Designing an antibody Fv against a bacterial DUF2442 domain-containing protein

Target (residues unprefixed): MIVPKIKTAVVADQNTLVITFDNGEVKQYNISRLLTNEVFSPLKNQAFFKNVKVEPGGYAVYWNDMIDISEYELWKNGISDNSLNA

Starting Fv (heavy chain H:, light chain L:, each numbered sequentially): VH: EVQLVQSGAEVKKPGASVKVSCKASGYTFENDTFHWVRQAPGQGLEWIGGILPLADFTYYRRKFQGRVTMTADTSTSTVYMELSSLRSEDTAVYYCARRDPSSTRLIRAFVYWGQGTLVTVSS VL: DVQVTQSPSSLSASVGDRVTITCRSSQSLLYSNGRNRLSWYLHKPGKAPQLLIYDASTRASGVPDRFSGSGSGTDFTLTISSLQPEDFATYYCLQSVSLPRTFGQGTKVEIK

Co-folded model of the target and the binder:
């Protein structure tokens, strides 16, 4: 199965990413379940969380060399956001 | 240019503590992770842990948990590693390391290294 | 924890020889973005380690093209196509797929 690549990523609230994919789809991804993993706990810091970047080519979003989320995870477990059509 | 400059060699007795510094220059400091690696005589490289100054976050290898503390001072762009309850086995050269902070690619390799700090623990 | 094991632990070689060193991981180092989170380092006594290869096969800046990396998943190889006098050193692989980061035990390359 071909997973679309990440085009943009922005923070919507203290635990939510909004991801646009190169196929035009938009998904919300809640990071709360990741925060129980010690490695992801720095994302509780809002200044750090807001600093999310998209890896060139759209293979992941990342914050540093220890913390990233793949396009597969964001696609598979993201929730489609049909309410953003305003 | 990106550089990591470490504090000088230390001689300590068993049971003491040591604090090694690593001053970063040449690029932004606080939103990047700094790692500590050591090599004891006749042994291989061993990863100790890392610190992310912006989030005040540390992660330590389990064997060092409870004896190691990593801290940062953003005003001086310096990270520190303190190792307590020193034993003769802690005699080693200690290195700080970081990725290429200018890279836009997600690279997890250690590109820049400090020059190393010899810590000798002897009675 | 992910374990990585190098083979051989040491070897003797002459200038001009082709040298291969293997690194085997207890778990796949292939990350979901198609990259293998494995790097190779050169370490000489009295010097800081030097990055040679990252993402299993990409040479770091300034590294001579006689150094190459290959492999995927759990099995990786560092190759020196024609050993030079400055290449006598200890070589380490490092997995960076997860924390804690773990080095292989090292491979010492010595003059025959």
């Amino acid at each position: 199965m071909i997973v679309p690549k990440i085009k943009t990523a922005v923070v919507a609230d203290q635990n939510t990413l909004v991801i646009t994919f190169d196929n035009g789809e938009v998904k919300q991804y809640n990071i709360s379940r990741l925060l129980t993993n010690e490695v992801f706990s720095p994302l509780k810091n809002q200044a750090f969380f807001k600093n999310v970047k998209v890896e060139p080519g759209g293979y992941a979003v990342y914050w540093n060399d220890m913390i990233d989320i793949s396009e597969y995870e964001l696609w598979k477990n993201g929730i489609s956001d049909n309410s953003l059509n305003a | 240019e990106v550089q990591l400059v470490q504090s000088g060699a230390e001689v300590k007795k068993p049971g003491a503590s040591v604090k090694v510094s690593c001053k970063a220059s040449g690029y932004t400091f606080e939103n990047d992770t700094f790692h500590w690696v050591r090599q004891a005589p006749g042994q291989g490289l061993e990863w100790i842990g890392g610190i992310l100054p912006l989030a005040d976050f540390t992660y330590y290898r389990r064997k060092f948990q409870g004896r190691v503390t990593m801290t940062a001072d953003t005003s001086t762009s310096t990270v520190y590693m303190e190792l307590s309850s020193l034993r003769s086995e802690d005699t080693a050269v200690y290195y700080c390391a970081r990725r290429d902070p200018s890279s836009t690619r997600l690279i997890r390799a250690f590109v820049y290294w400090g020059q190393g700090t010899l810590v000798t623990v002897s009675s | 924890d992910v374990q990585v094991t190098q083979s051989p632990s040491s070897l003797s070689a002459s200038v001009g020889d082709r040298v291969t060193i293997t690194c085997r991981s207890s778990q796949s180092l292939l990350y979901s973005n198609g990259r293998n989170r494995l790097s190779w380092y050169l370490h000489k006594p009295g010097k800081a380690p030097q990055l040679l290869i990252y993402d299993a096969s990409t040479r770091a800046s300034g590294v001579p093209d006689r150094f190459s990396g290959s492999g995927s998943g759990t099995d990786f190889t560092l190759t020196i196509s024609s050993l030079q006098p400055e290449d006598f050193a200890t070589y380490y692989c490092l997995q960076s797929v997860s924390l804690p980061r773990t080095f292989g035990q090292g491979t010492k390359v010595e003059i025959k």

All complexes here are modelled, so structures and binding outcomes are predictions rather than measurements.

1. H:R108 grips the target's D65 backbone and forms a salt bridge with D68, to which L:Y31 also hydrogen-bonds. Is the variant with H:R108L and L:Y31N predicted to bind less well than its parent, the starting Fv? Yes, far less well. No reliable complex emerges, though disturbing both partners of D68 is a plausible cause.

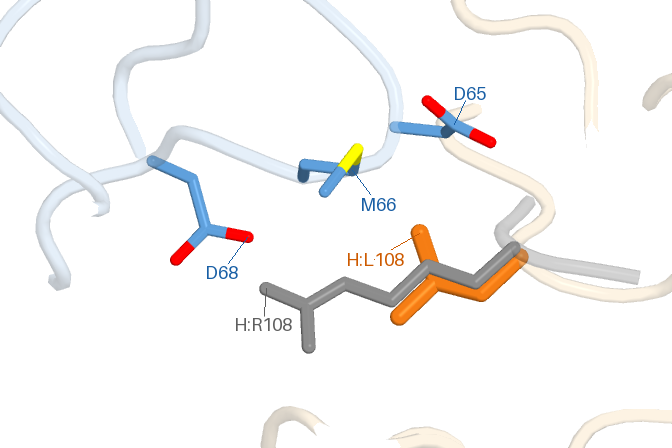
H:R108L is shown with target D65, M66 and D68, the old side chain gray, the new orange and the target blue. Only one of the repeated predictions is pictured each time, with dashes for its possible hydrogen bonds; only those that persist from model to model count as bonds in the text.

2. H:T104 grazes P56 and Y62, while H:R108 holds D65 and D68. Does the variant with H:T104E and H:R108N lose predicted affinity? No, affinity is roughly preserved, and the parent stays. H:N108 loses the salt bridge but still bonds to the D65 backbone, and H:E104 adds a backbone hydrogen bond with Y62, which may compensate.

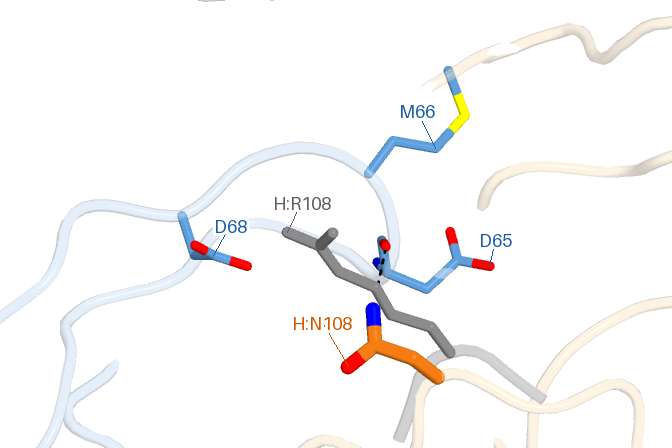
H:R108N is shown with target D65, M66 and D68.

3. H:T33 hydrogen-bonds to N64 and D65 and touches M66, while H:R99 lies against D65. Do H:T33V and H:R99A leave predicted binding better or worse? Far better, and this variant becomes the parent. H:V33 keeps M66, H:A99 still meets D65, and H:N31 gains a backbone hydrogen bond with N64. Valine may suit the nonpolar methionine, and alanine may relieve crowding by an arginine that made no salt bridge, but their effects cannot be separated.

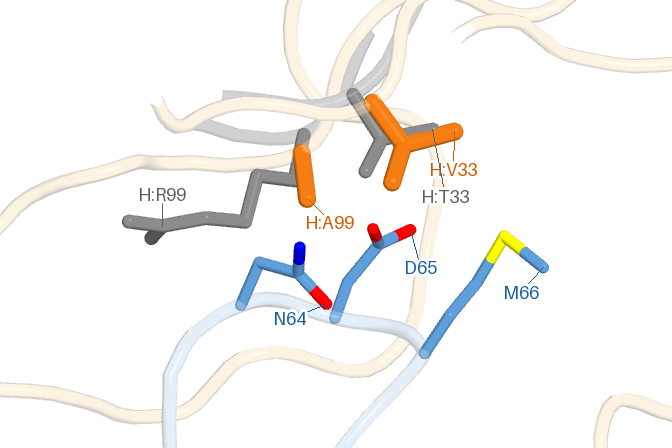
H:T33V and H:R99A are shown with target N64, D65 and M66.

4. H:F57 rests on the helical residues E38 and P42, and L:N33 on Y59. Do H:F57G and L:N33T reduce computed binding? No, they increase it, and both carry forward. H:G57 makes no lasting contact, but L:T33 hydrogen-bonds to E71, L:S32 meets Y59, and L:Y31 shifts its bond from D68 to E55. These CDR-L1 contacts may outweigh the lost ring.

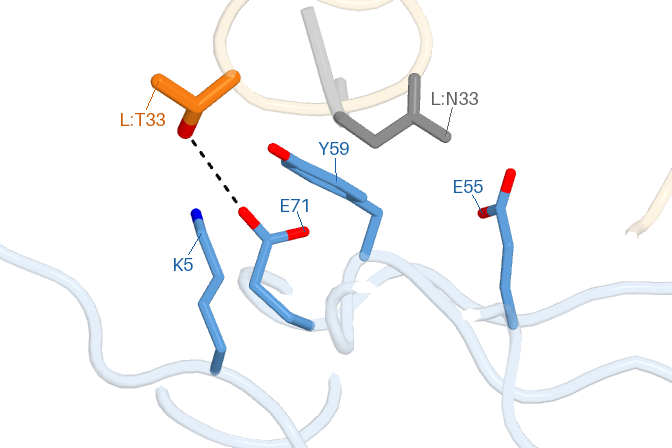
L:N33T is shown with target K5, E55, Y59 and E71.

5. H:L54 touches F48 and H:A99 touches D65, whereas H:P101 and L:V97 have no stable target partner. After H:L54I, H:A99R, H:P101I and L:V97I, is the binder expected to attach better? No, much less well. These positions keep the same contacts, but L:R101 loses a salt bridge with D65. Restored bulk at H:99 may be responsible, though the substitution is not isolated.

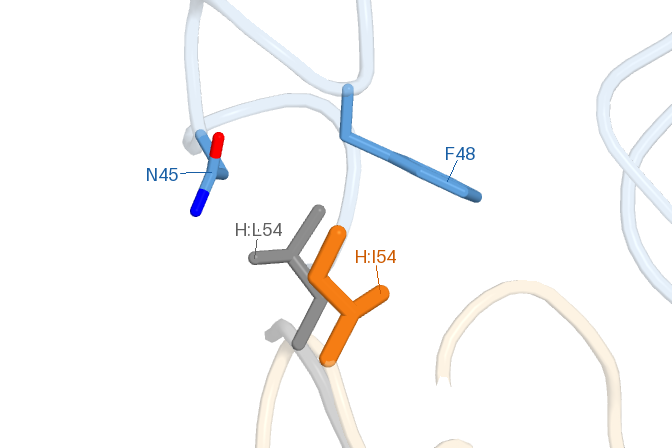
H:L54I is shown with target N45 and F48.

6. H:D32 brushes N64, and H:Y59 lies against V39 and M66. Is the variant with H:D32G and H:Y59M predicted to bind less well than the parent? Yes, far less well. H:G32 has no persistent contact, and H:M59 keeps M66 while trading V39 for E38. Glycine may loosen CDR-H1, and methionine may cover the nonpolar patch less effectively than a ring.

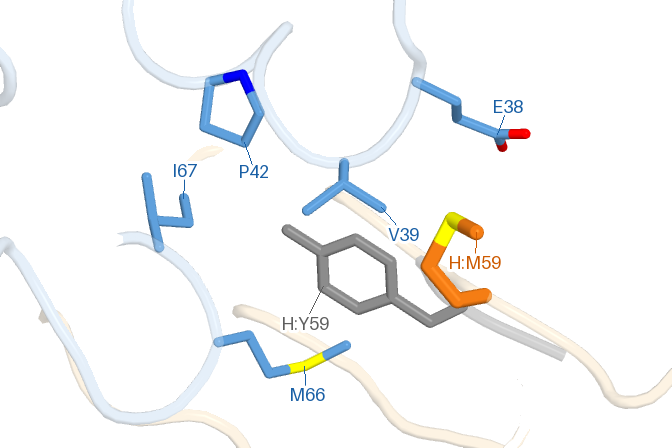
H:Y59M is shown with target E38, V39 and M66.

7. H:A99 meets D65, while L:R35 pairs with E55 and touches Y59. Does the variant with H:A99H and L:R35I lose modelled affinity? Yes, affinity is lost. H:H99 still meets D65 and L:I35 keeps Y59, but the E55 salt bridge disappears, as do the bonds from L:R101 to D65. L:Y31 moves from E55 to D68 and S70, apparently without offsetting the lost charge pairs.

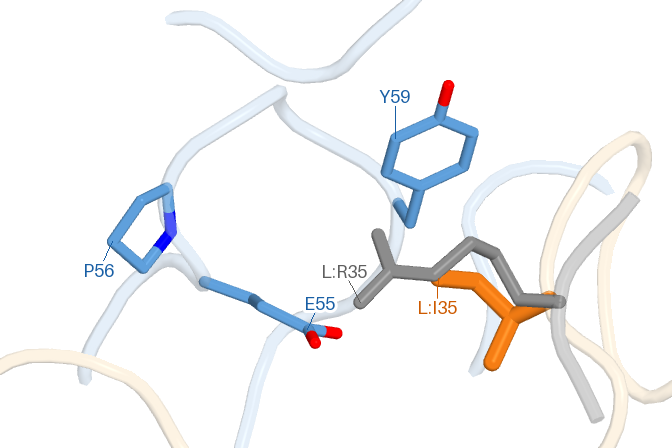
L:R35I is shown with target E55, P56 and Y59.

8. H:V33 and H:H35 touch M66, the histidine also bonding to D65, while H:L52 and H:L54 together cover P42 and F48. Do H:V33M, H:H35R, H:L52N and H:L54F leave predicted binding better or worse? Far worse. The binder has no dependable placement, so crowding near M66 and lost nonpolar contact with F48 are only conjectures.

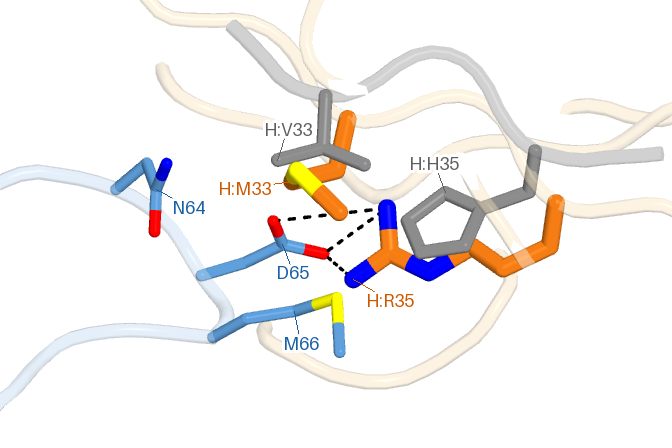
H:V33M and H:H35R are shown with target N64, D65 and M66.

9. H:L52 contacts P42 and F48, H:L54 contacts F48, H:T104 skims P56 and Y62, and H:L106 rests on E55 and Y62. Do H:L52H, H:L54I, H:T104H and H:L106P reduce computed binding? Yes, they reduce it. H:H52 trades F48 for a hydrogen bond to N64, H:I54 loses contact, and H:D32 comes near the similarly charged D65. H:P106 keeps both partners and H:H104 gains a backbone bond with Y62, so uncovering F48 and charge repulsion seem the likelier costs.

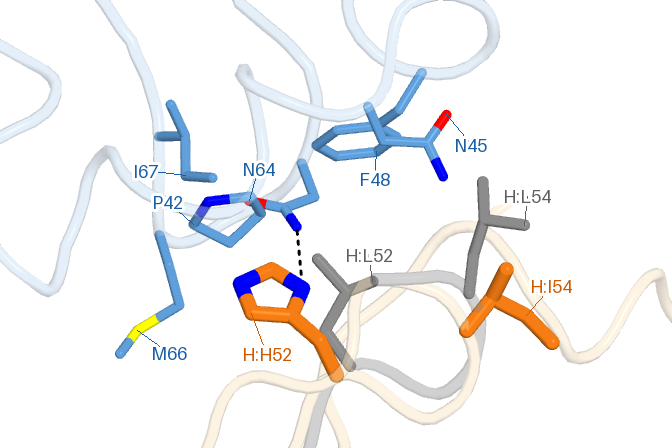
H:L52H and H:L54I are shown with target P42, F48 and N64.

10. H:N31 touches F48 and makes a backbone bond with N64, while H:A99 sits against D65. After H:N31D and H:A99T, is the binder expected to attach better? No, about as before, so the parent stays. H:D31 keeps the bond but not F48, H:T99 retains D65, and L:Y31 exchanges E55 for D68 and S70. Threonine appears small enough for H:99.

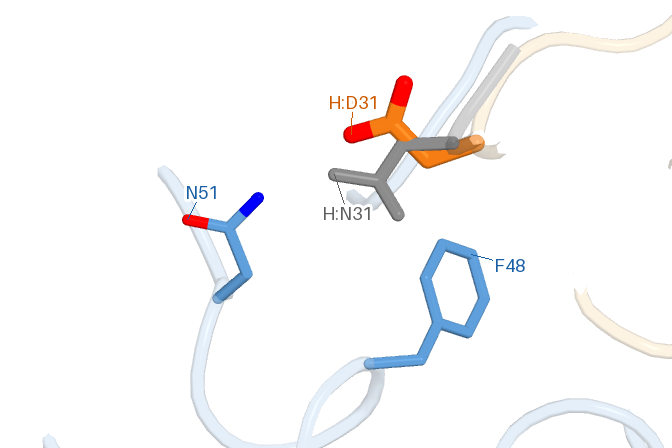
H:N31D is shown with target F48 and N51.

11. Again, H:N31 meets F48 and N64, and H:A99 meets D65. Is the variant with H:N31H and H:A99K predicted to bind less well than the parent? Yes, less well. H:H31 loses the backbone bond and only brushes F48, N51, W63 and N64, while H:K99 touches D65 without a salt bridge. Either the missing bond or lysine's length could be responsible.

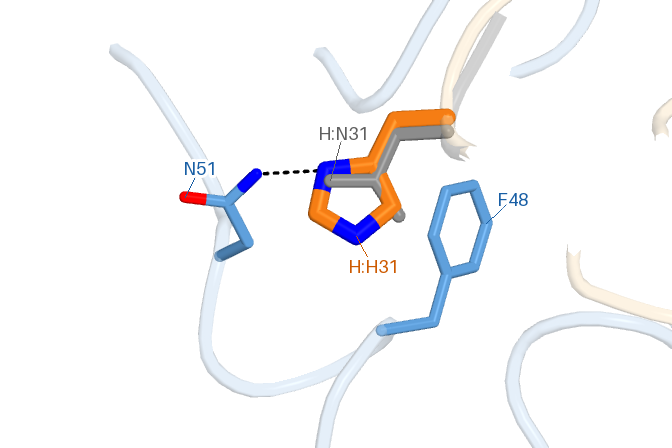
H:N31H is shown with target F48 and N51.

12. H:V33 lies against M66, and H:R108 holds the D65 backbone and the charge of D68. Does the variant with H:V33S and H:R108Y lose predicted affinity? Yes, a great deal. H:S33 leaves M66 to hydrogen-bond with D65, and H:Y108 touches D65 and hydrogen-bonds to D68. H:L54 also slips off F48. The new bonds probably cannot replace the nonpolar contacts and arginine's hold on both aspartates.

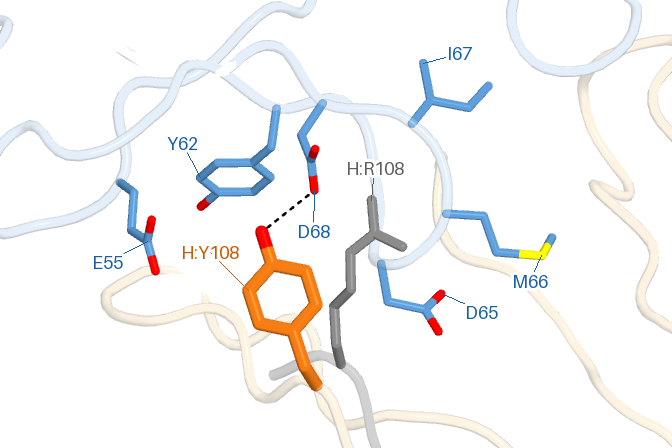
H:R108Y is shown with target E55, D65 and D68.

13. H:V33 touches M66, H:A99 touches D65, H:R105 touches P56, and H:R108 spans D65 and D68. Do H:V33S, H:A99S, H:R105G and H:R108L leave modelled binding better or worse? Far worse. No trustworthy complex is available to explain why. Variant 1 shares H:R108L and this result, suggesting that leucine is a poor match for the acidic patch.

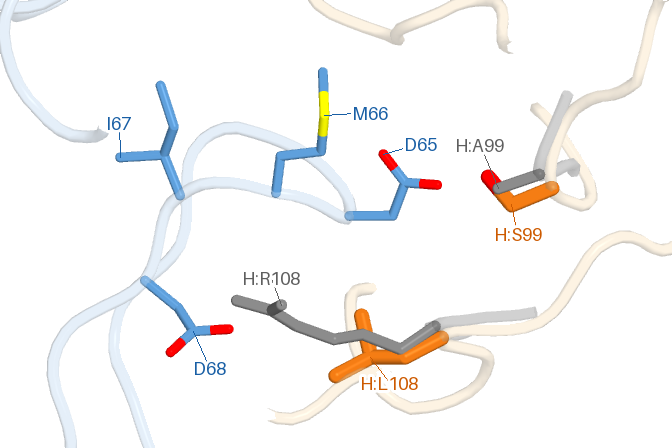
H:R108L and H:A99S are shown with target D65, M66 and D68.

14. H:L54 touches F48 and H:A55 touches P42, while H:G57 and H:P101 lack lasting contacts. Do H:L54I, H:A55V, H:G57F and H:P101I reduce computed binding? No, they increase it, and this variant becomes the parent. H:I54 keeps F48, H:V55 reaches P42, N45 and F48, the restored H:F57 covers E38, P42 and M66, and H:I101 meets N64 and D65. Broader packing probably explains the gain. H:L54I and H:P101I also appear in variant 5, which shifts suspicion there toward H:A99R or L:V97I. The L:R101 salt bridge is lost here too, so it seems dispensable.

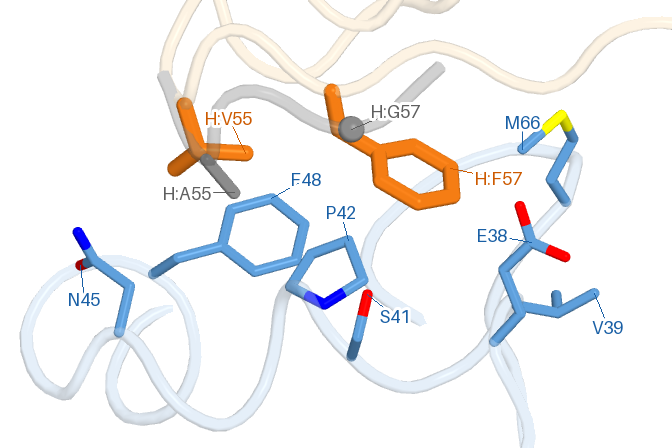
H:G57F and H:A55V are shown with target E38, P42, N45, F48 and M66.

15. H:V33 contacts N64 and M66, H:L52 contacts P42 and F48, L:S32 touches Y59, and L:T33 hydrogen-bonds to E71. After H:V33H, H:L52V, L:S32R and L:T33N, is the binder expected to attach better? No, much less well. H:H33 keeps its partners, L:R32 pairs with E71 and touches Y72, and L:N33 turns to E55 and Y59. However, H:V52 loses P42, H:N31 loses F48 and N64, H:F57 loses M66, and H:D32 nears D65. A disturbed heavy-chain fit likely outweighs the light-chain gains.

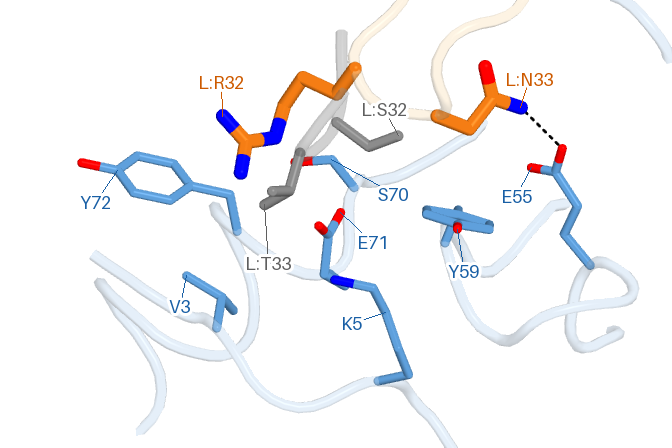
L:S32R and L:T33N are shown with target E55, Y59, E71 and Y72.

The best design is variant 14, predicted to bind far better than the starting Fv. It carries H:T33V, H:L54I, H:A55V, H:R99A, H:P101I and L:N33T.

Final Fv: VH: EVQLVQSGAEVKKPGASVKVSCKASGYTFENDVFHWVRQAPGQGLEWIGGILPIVDFTYYRRKFQGRVTMTADTSTSTVYMELSSLRSEDTAVYYCARADISSTRLIRAFVYWGQGTLVTVSS VL: DVQVTQSPSSLSASVGDRVTITCRSSQSLLYSTGRNRLSWYLHKPGKAPQLLIYDASTRASGVPDRFSGSGSGTDFTLTISSLQPEDFATYYCLQSVSLPRTFGQGTKVEIK

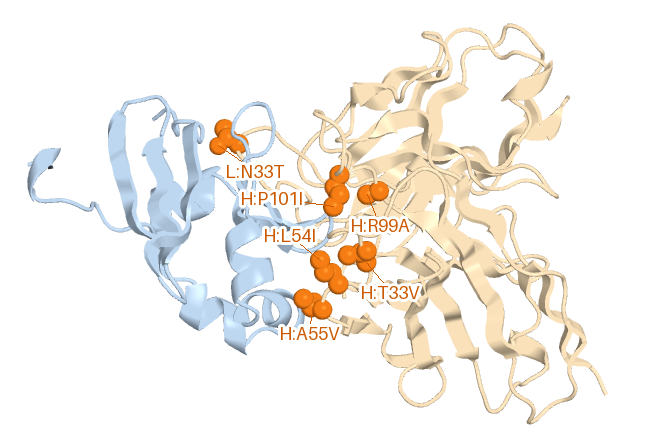
The final complex shows the target in pale blue and the binder in pale orange, with substituted side chains as orange spheres.

Since substitutions always come in groups, preferences at single positions are inferences. The predictions favor nonpolar cover over P42, F48 and M66, using compact valine at H:33, branched side chains at H:52, H:54 and H:55, and aromatic rings at H:57 and H:59, although the H:57 ring is not essential. Around N64 and D65, they favor keeping the H:N31 backbone bond and H:H35, with small alanine or threonine at H:99 and isoleucine at H:101.

The acidic E55 and D68 are best met by H:R108, L:R35, L:R37 and the hydrogen bonds of L:Y31, and E71 by threonine at L:33. Asparagine at H:108 is tolerated alongside H:T104E. The predictions disfavor variants with bulky residues at H:33 or H:99, serine at H:33, polar or shorter residues at H:52, isoleucine at L:35, or leucine or tyrosine at H:108.